# Shaping a nanobody against an anti-sigma factor antagonist

An aspartate projects from a helix of the anti-sigma factor antagonist of an Acidimicrobiia bacterium, placing a negative charge along from a patch of leucines. That surface is the target for our nanobody.

The target sequence: MEFSHDRSDETLVINASGRVDGSNASDFLDTLQGLFEPGDQQIILDLGGLEYISSAGLRVLLMAAQNLDKDNKSFSICSLTDSVSDVFRISGFDQIIKVFPTVDAAKQG

The starting nanobody: QVQLQESGGGLVQPGGSLRLSCAASGSISSFLIMGWYRQPPGKQREWVATILRTGFIMYADSVKGRFAISRDNAKNTVYLQMNDLKPEDTAVYYCNAYRPREESWGQGTQVTVSS

All structures and binding outcomes here come from computation, and none is measured. Residues are numbered sequentially along each chain, without an antibody numbering scheme.

At the start, the binder's CDR1 and CDR2 loops cover the target's Leu58, Leu62 and Ile96, and its framework Trp47 rests against the target's Arg59. CDR3 meets the target's polar Gln66, Asp69, Lys70 and Asn72.

Design 1. With Arg101→Lys in CDR3, the predicted call is no real change in binding. Both residues hydrogen-bond to the target's Asn72 and, through their backbone, to its Asp69. Lysine trades close contact with Asn72 for a salt bridge to Asp69, apparently an even exchange. Arginine stays.

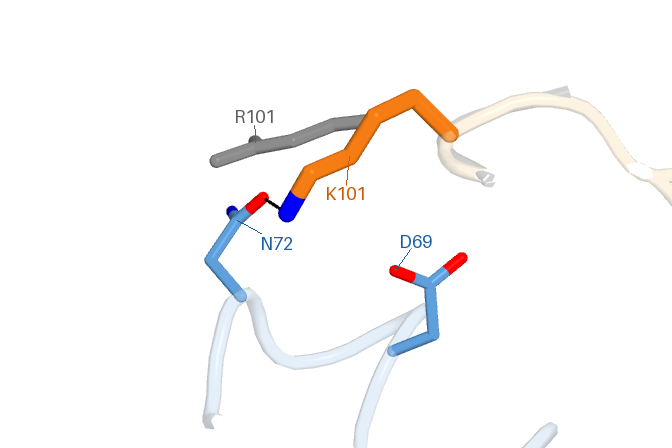
Arg101→Lys beside the target's Asp69 and Asn72, with the old side chain gray, the new one orange and target residues blue. These views use one predicted model apiece and draw its polar contacts as dashes; the text counts only contacts that most of the models share.

Design 2. Once Leu52→Ile is introduced in CDR2, the nanobody is predicted to be neither tighter nor weaker. The side chain's contact moves from the target's Leu62 to its Phe93, and the binder's Arg101 loses its hydrogen bond to Asn72. Either isomer seems to suit this greasy patch, and leucine stays.

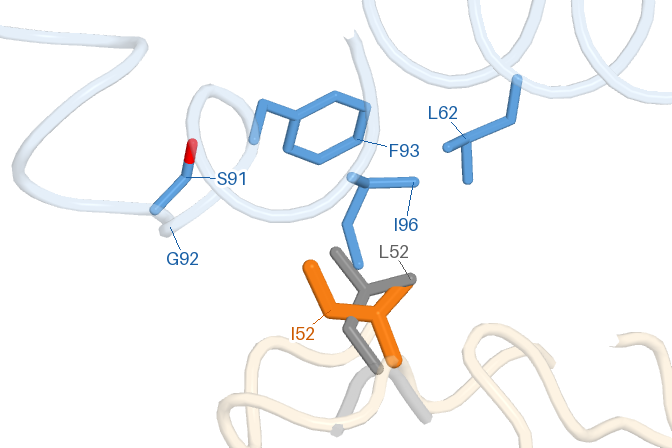
Leu52→Ile with the target's Leu62, Phe93 and Ile96.

Design 3. The Ile33→Phe variant, altered in CDR1, is predicted to bind more avidly than the starting design. Isoleucine touches the target's Leu62, Gln66 and Ile96, while phenylalanine keeps only Leu62. Elsewhere, the binder's Glu103 gains a hydrogen bond to Gln66, and its Met58 leaves the target's Arg59. The broad ring may cover Leu62 better, though the contacts alone do not explain the gain. This becomes the best design so far.

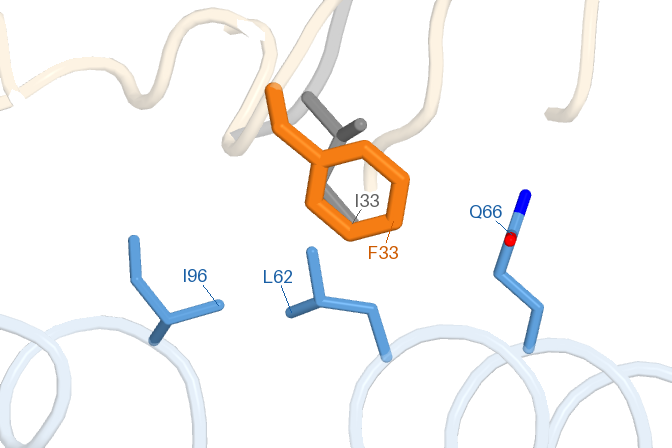
Ile33→Phe with the target's Leu62, Gln66 and Ile96.

Design 4. Computationally, the binder carrying Arg99→Phe in CDR3 compares unfavorably with the best design so far. Arginine only grazes the target's Asp69, and phenylalanine finds no stable partner. The binder's Arg101 settles against Asn72, but its Thr54 loses the target's Gln95. A positive charge near Asp69 may help even without close contact, so Arg99 stays.

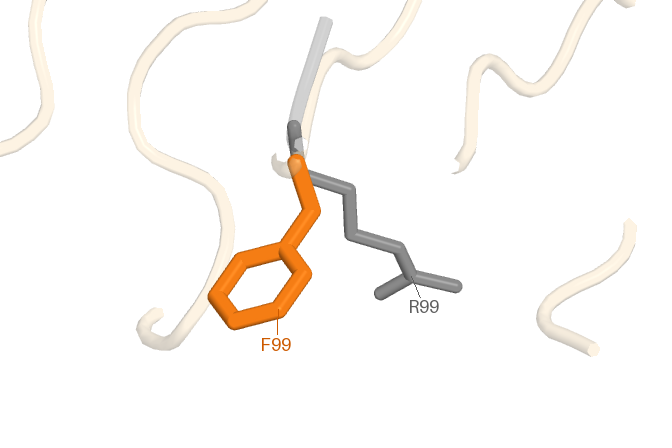
Arg99→Phe, with no target residue near enough to be drawn.

Design 5. For Phe56→Gln in CDR2 together with Glu102→Lys in CDR3, the prediction is sharply reduced binding. Beforehand, Phe56 lies against the target's Leu58 and Ser91, while Glu102 just brushes Asp69. The variant cannot be placed reliably on the target, so its contacts are unknown. Losing the ring is a plausible cause, but the replacements cannot be separated here. Both are dropped.

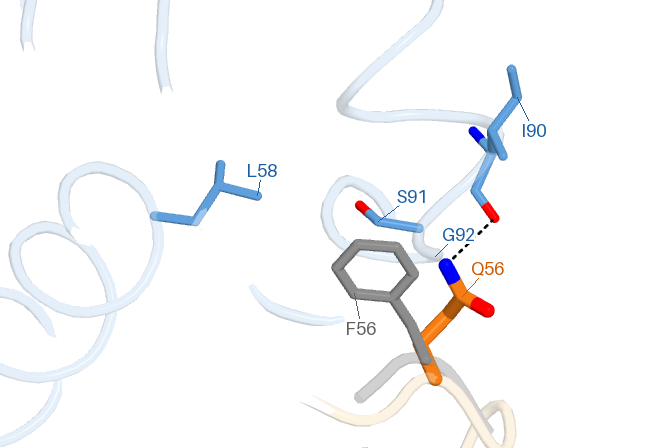
Phe56→Gln with the target's Leu58, Ile90, Ser91 and Gly92.

Design 6. Once Asn96→His and Glu103→Thr are introduced in CDR3, the nanobody becomes a tighter binder in the prediction. Asn96 hardly reaches the target's Gln66, whereas histidine hydrogen-bonds to it. Threonine gives up glutamate's hydrogen bond to Gln66 and its salt bridge to the target's Lys70. Histidine may be the better-placed partner for Gln66, but the credit belongs to the pair. Both join Phe33 in the best design so far.

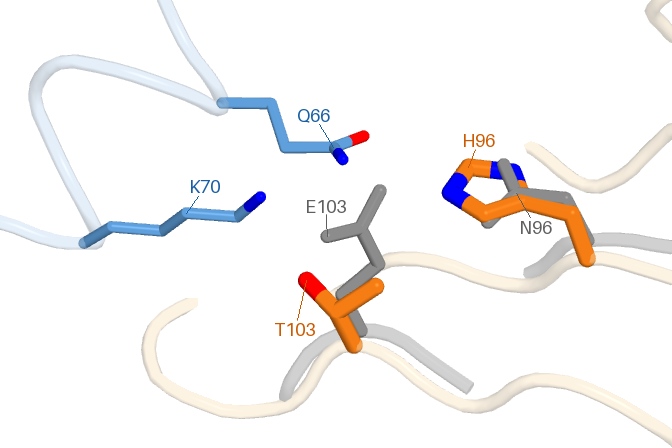
Asn96→His and Glu103→Thr with the target's Gln66 and Lys70.

Design 7. The Tyr98→Arg variant, also in CDR3, is expected to bind far less avidly than the best design so far. Tyrosine lies across the target's Gln66 and Asp69 and hydrogen-bonds to the latter. With arginine, no trustworthy binding arrangement emerges. An opposite charge might seem ideal for Asp69, but a flexible chain probably cannot stand in for the flat ring. Tyr98 stays.

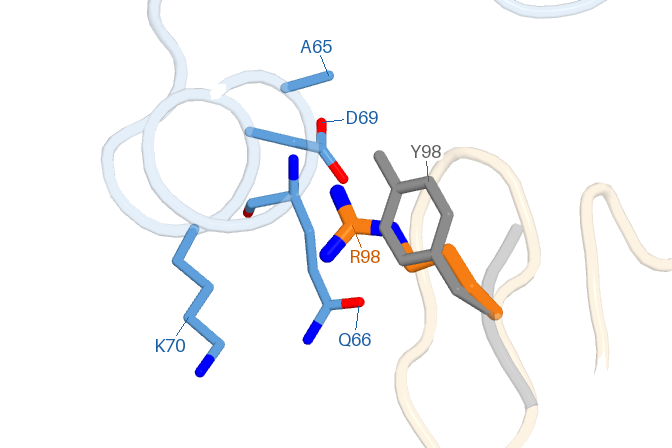
Tyr98→Arg, with the variant laid onto the earlier design's pose, near the target's Ala65, Gln66, Asp69 and Lys70.

Design 8. The binder carrying Arg101→Thr and Thr103→Leu is computed to bind less well than the best design so far. Position 101 loses its hydrogen bonds to the target's Asp69 and Asn72. The nanobody docks differently, and position 103, formerly at the fringe of Gln66, now meets the target's Ile90. A lost polar anchor or a new greasy contact could drive that shift. Neither replacement is kept.

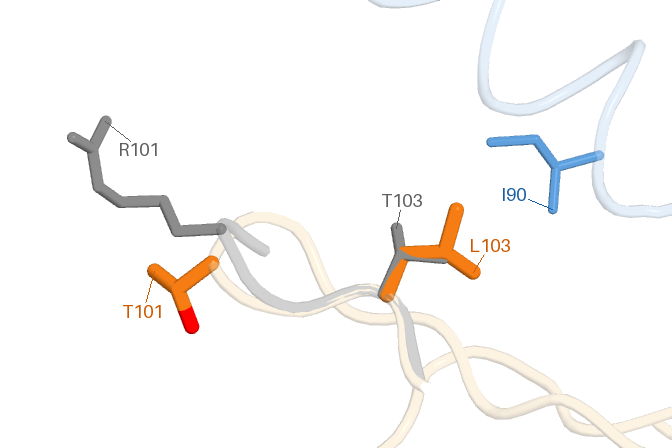
Arg101→Thr and Thr103→Leu, with the old binder laid onto the new pose, near the target's Ile90.

Design 9. Pairing Thr54→Arg in CDR2 with Pro100→Asn in CDR3 is predicted to reduce binding greatly. Position 54 still touches the target's Gly92 and Gln95, but its hydrogen bond moves from the backbone of Ser91 to that of Arg89. Asn100 loses proline's faint contact with Asp69, and the binder's Arg101 swaps its backbone bond to Asp69 for a salt bridge. Arginine may fit poorly, or CDR3 may need proline's stiffness. Both are discarded.

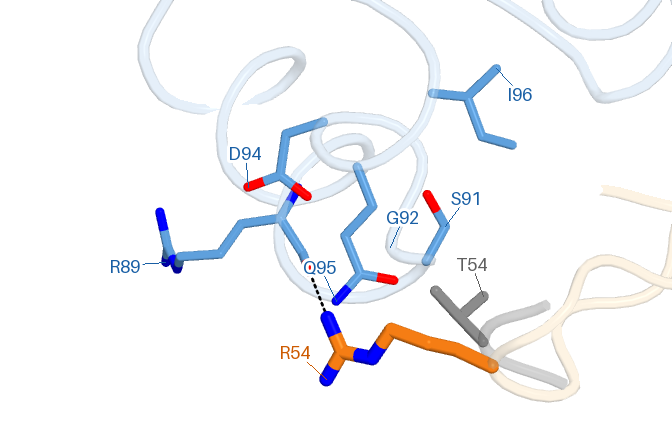
Thr54→Arg with the target's Arg89, Ser91, Gly92 and Gln95.

Design 10. Once Phe33→Met and Arg101→Lys are introduced, the nanobody is expected to be a much weaker binder. Methionine touches the target's Leu62 and Gln66, while the binder's Met58 loses the target's Leu58. Lysine keeps the backbone bond to Asp69 but lacks the bond to Asn72. Since lysine was neutral in design 1, suspicion falls on the missing ring, although the background has changed since then. Neither is kept.

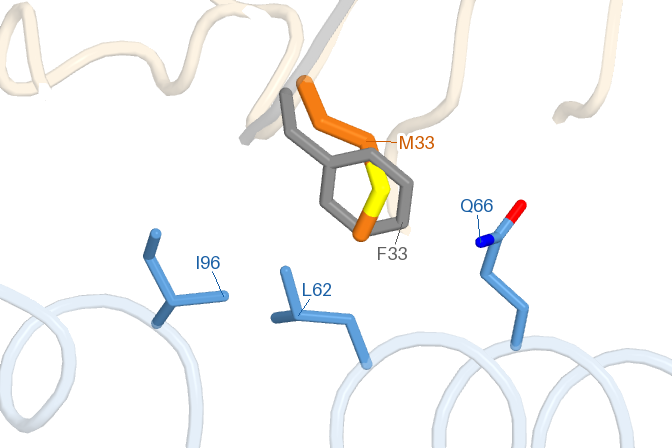
Phe33→Met with the target's Leu62, Gln66 and Ile96.

Design 11. The Arg101→Asp variant is predicted to bind less avidly than the best design so far. The backbone bond to the target's Asp69 survives, but the bond to Asn72 goes, and two negative charges now sit close together. Repulsion and shorter reach probably both contribute, so Arg101 stays.

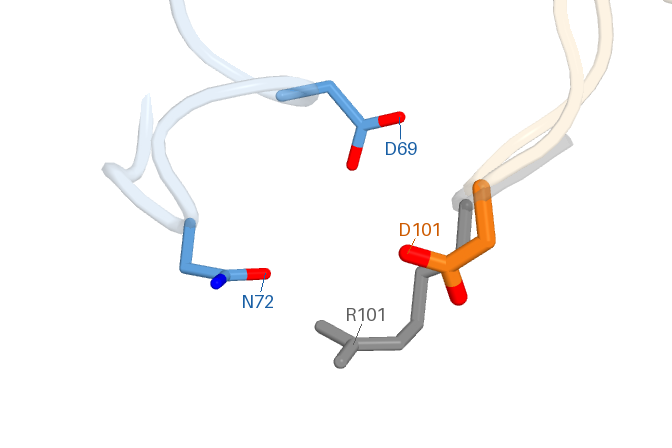
Arg101→Asp with the target's Asp69 and Asn72.

Design 12. Computationally, the binder carrying Leu32→Val and Phe33→Leu in CDR1 compares unfavorably with the best design so far. The two positions still touch the target's Ile96 and Leu62, respectively. However, the binder's Leu52 slides from Leu62 to Ile96, its Thr54 loses Gln95, and its Met58 loses the target's Leu58. Smaller side chains may support the neighboring CDR2 less well. The pair is dropped.

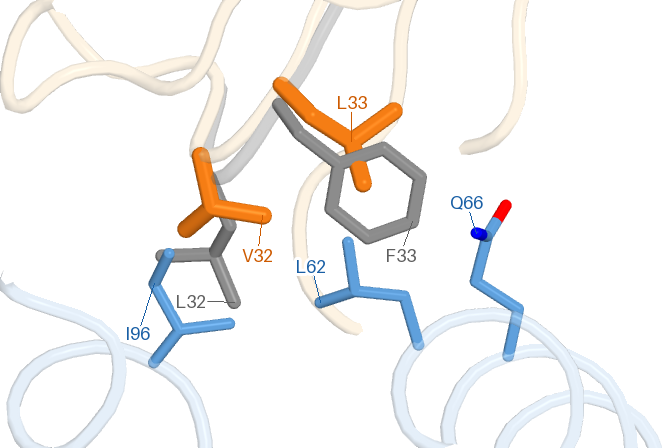
Leu32→Val and Phe33→Leu with the target's Leu62, Gln66 and Ile96.

Design 13. With Leu52→Val, the predicted call is a large loss of binding. Leucine by now spans the target's Leu62 and Phe93. Valine touches Phe93 and Ile96 instead, and the binder's Phe56 and Met58 also meet Phe93. Isoleucine gave up Leu62 without penalty in design 2, so the likelier problem is valine's smaller volume. Leu52 stays.

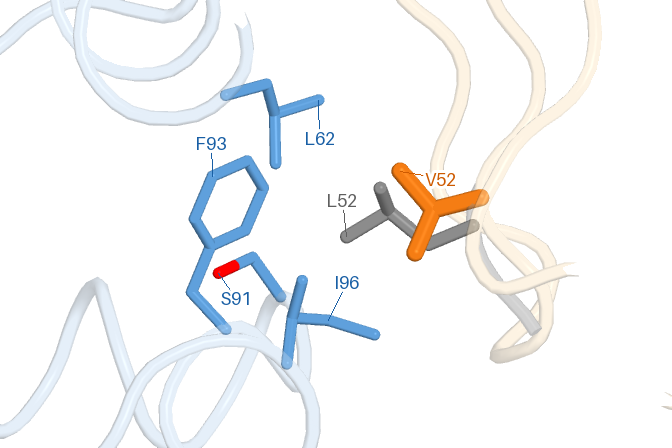
Leu52→Val with the target's Leu62, Phe93 and Ile96.

Design 14. Once Tyr98→Asn is introduced, the modelled nanobody becomes a far weaker binder. Asparagine only skims the target's Gln66 and loses Asp69 altogether, while the binder's Leu52 parts from Leu62. It can form hydrogen bonds, but appears too short to make tyrosine's or to cover the same surface. Tyr98 stays.

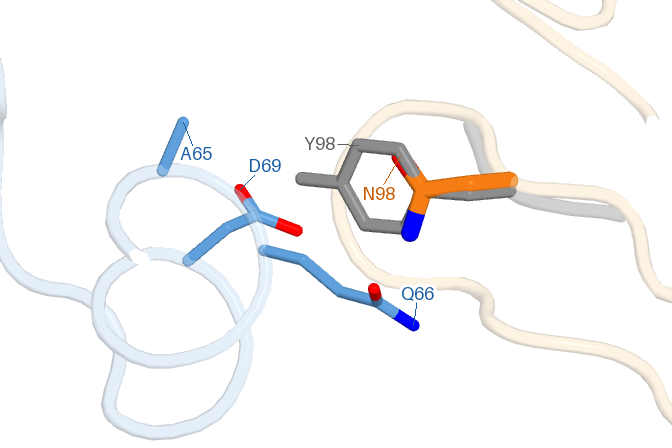
Tyr98→Asn with the target's Ala65, Gln66 and Asp69.

Design 15. The variant with Leu32→Arg and Tyr98→Trp is expected to bind about as well as the best design so far. Tryptophan reproduces tyrosine's contacts with the target's Gln66 and Asp69, hydrogen bond included. Arginine keeps leucine's contact with the target's Ile96 and adds a bond to its backbone. A ring with a hydrogen-bond donor seems sufficient at 98, though the two effects could offset each other. Neither is carried forward.

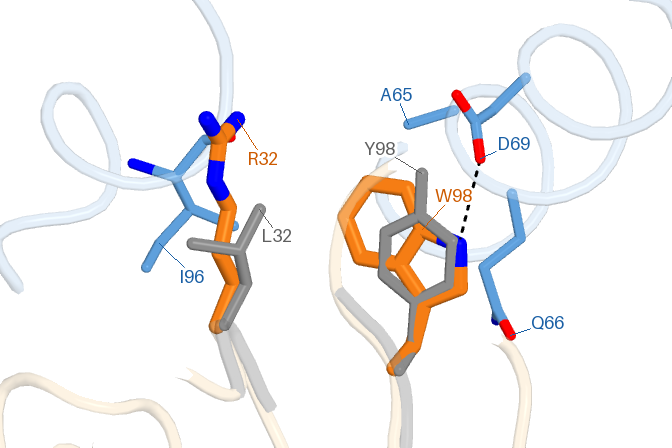
Leu32→Arg and Tyr98→Trp with the target's Gln66, Asp69 and Ile96.

Design 16. The binder carrying Phe56→Ser is computed to bind far less well than the best design so far. Serine stays against the target's Ser91 and gains a hydrogen bond to its backbone, but loses the target's Leu58. That bond apparently cannot repay the lost hydrophobic cover, which fits design 5. Phe56 stays.

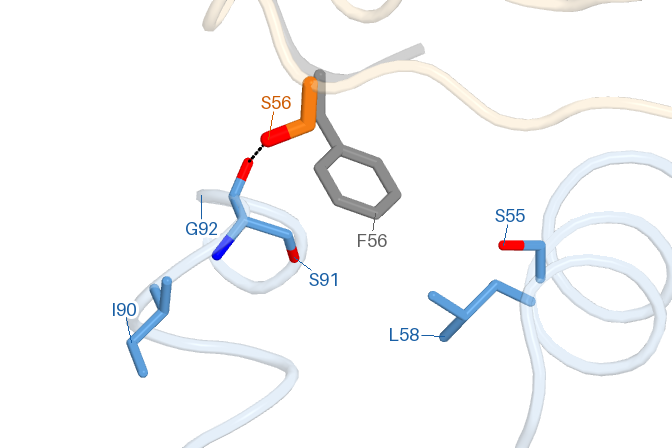
Phe56→Ser with the target's Ser55, Leu58 and Ser91.

Design 17. For His96→Leu, the predicted call is reduced binding. Leucine cannot make histidine's hydrogen bond to the target's Gln66, and the nanobody adopts another pose, with position 96 in slight contact with the target's Ile90. The bond may help hold the binder's orientation, so His96 stays.

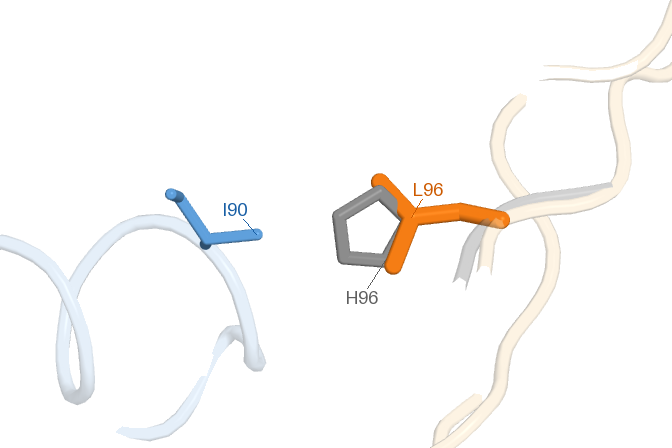
His96→Leu, with the old binder laid onto the new pose, near the target's Ile90.

The best overall is design 6, carrying Ile33→Phe, Asn96→His and Glu103→Thr. It is predicted to bind far better than the starting nanobody, and its interface is modelled with confidence.

The final sequence: QVQLQESGGGLVQPGGSLRLSCAASGSISSFLFMGWYRQPPGKQREWVATILRTGFIMYADSVKGRFAISRDNAKNTVYLQMNDLKPEDTAVYYCHAYRPRETSWGQGTQVTVSS

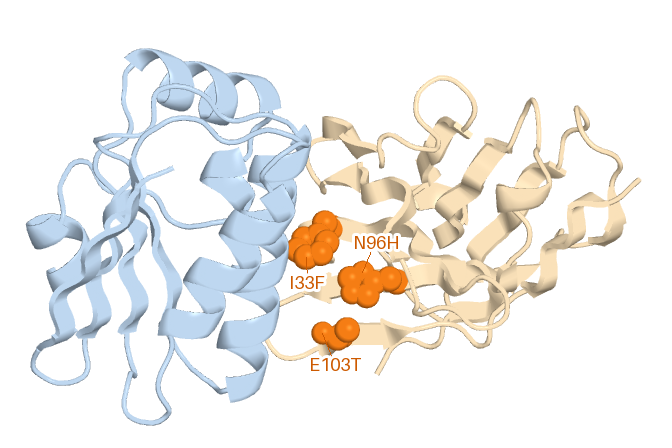
The whole final complex, with the target pale blue, the binder pale orange and side chains that differ from the start as orange spheres.

On this target's hydrophobic patch, the predictions favor bulk: phenylalanine at binder position 33 over the target's Leu62, phenylalanine at 56 over its Leu58, and leucine or perhaps isoleucine at 52 near its Phe93. The binder's Leu32, Trp47, Thr54 and Met58 complete this side, though none was varied alone.

On the polar side, they favor histidine at binder position 96 to bond with the target's Gln66, alongside threonine at 103. Position 98 suits an aromatic hydrogen-bond donor for Asp69, either tyrosine or possibly tryptophan. Position 101 suits a long, positive side chain near Asp69 and Asn72, and arginine is preferred to phenylalanine at 99.

The predictions argue against shrinking 52, making 56 small and polar, removing the ring at 98, putting leucine at 96, or placing an acid at 101. Here, an added hydrogen bond or salt bridge is not by itself a sign of a better design.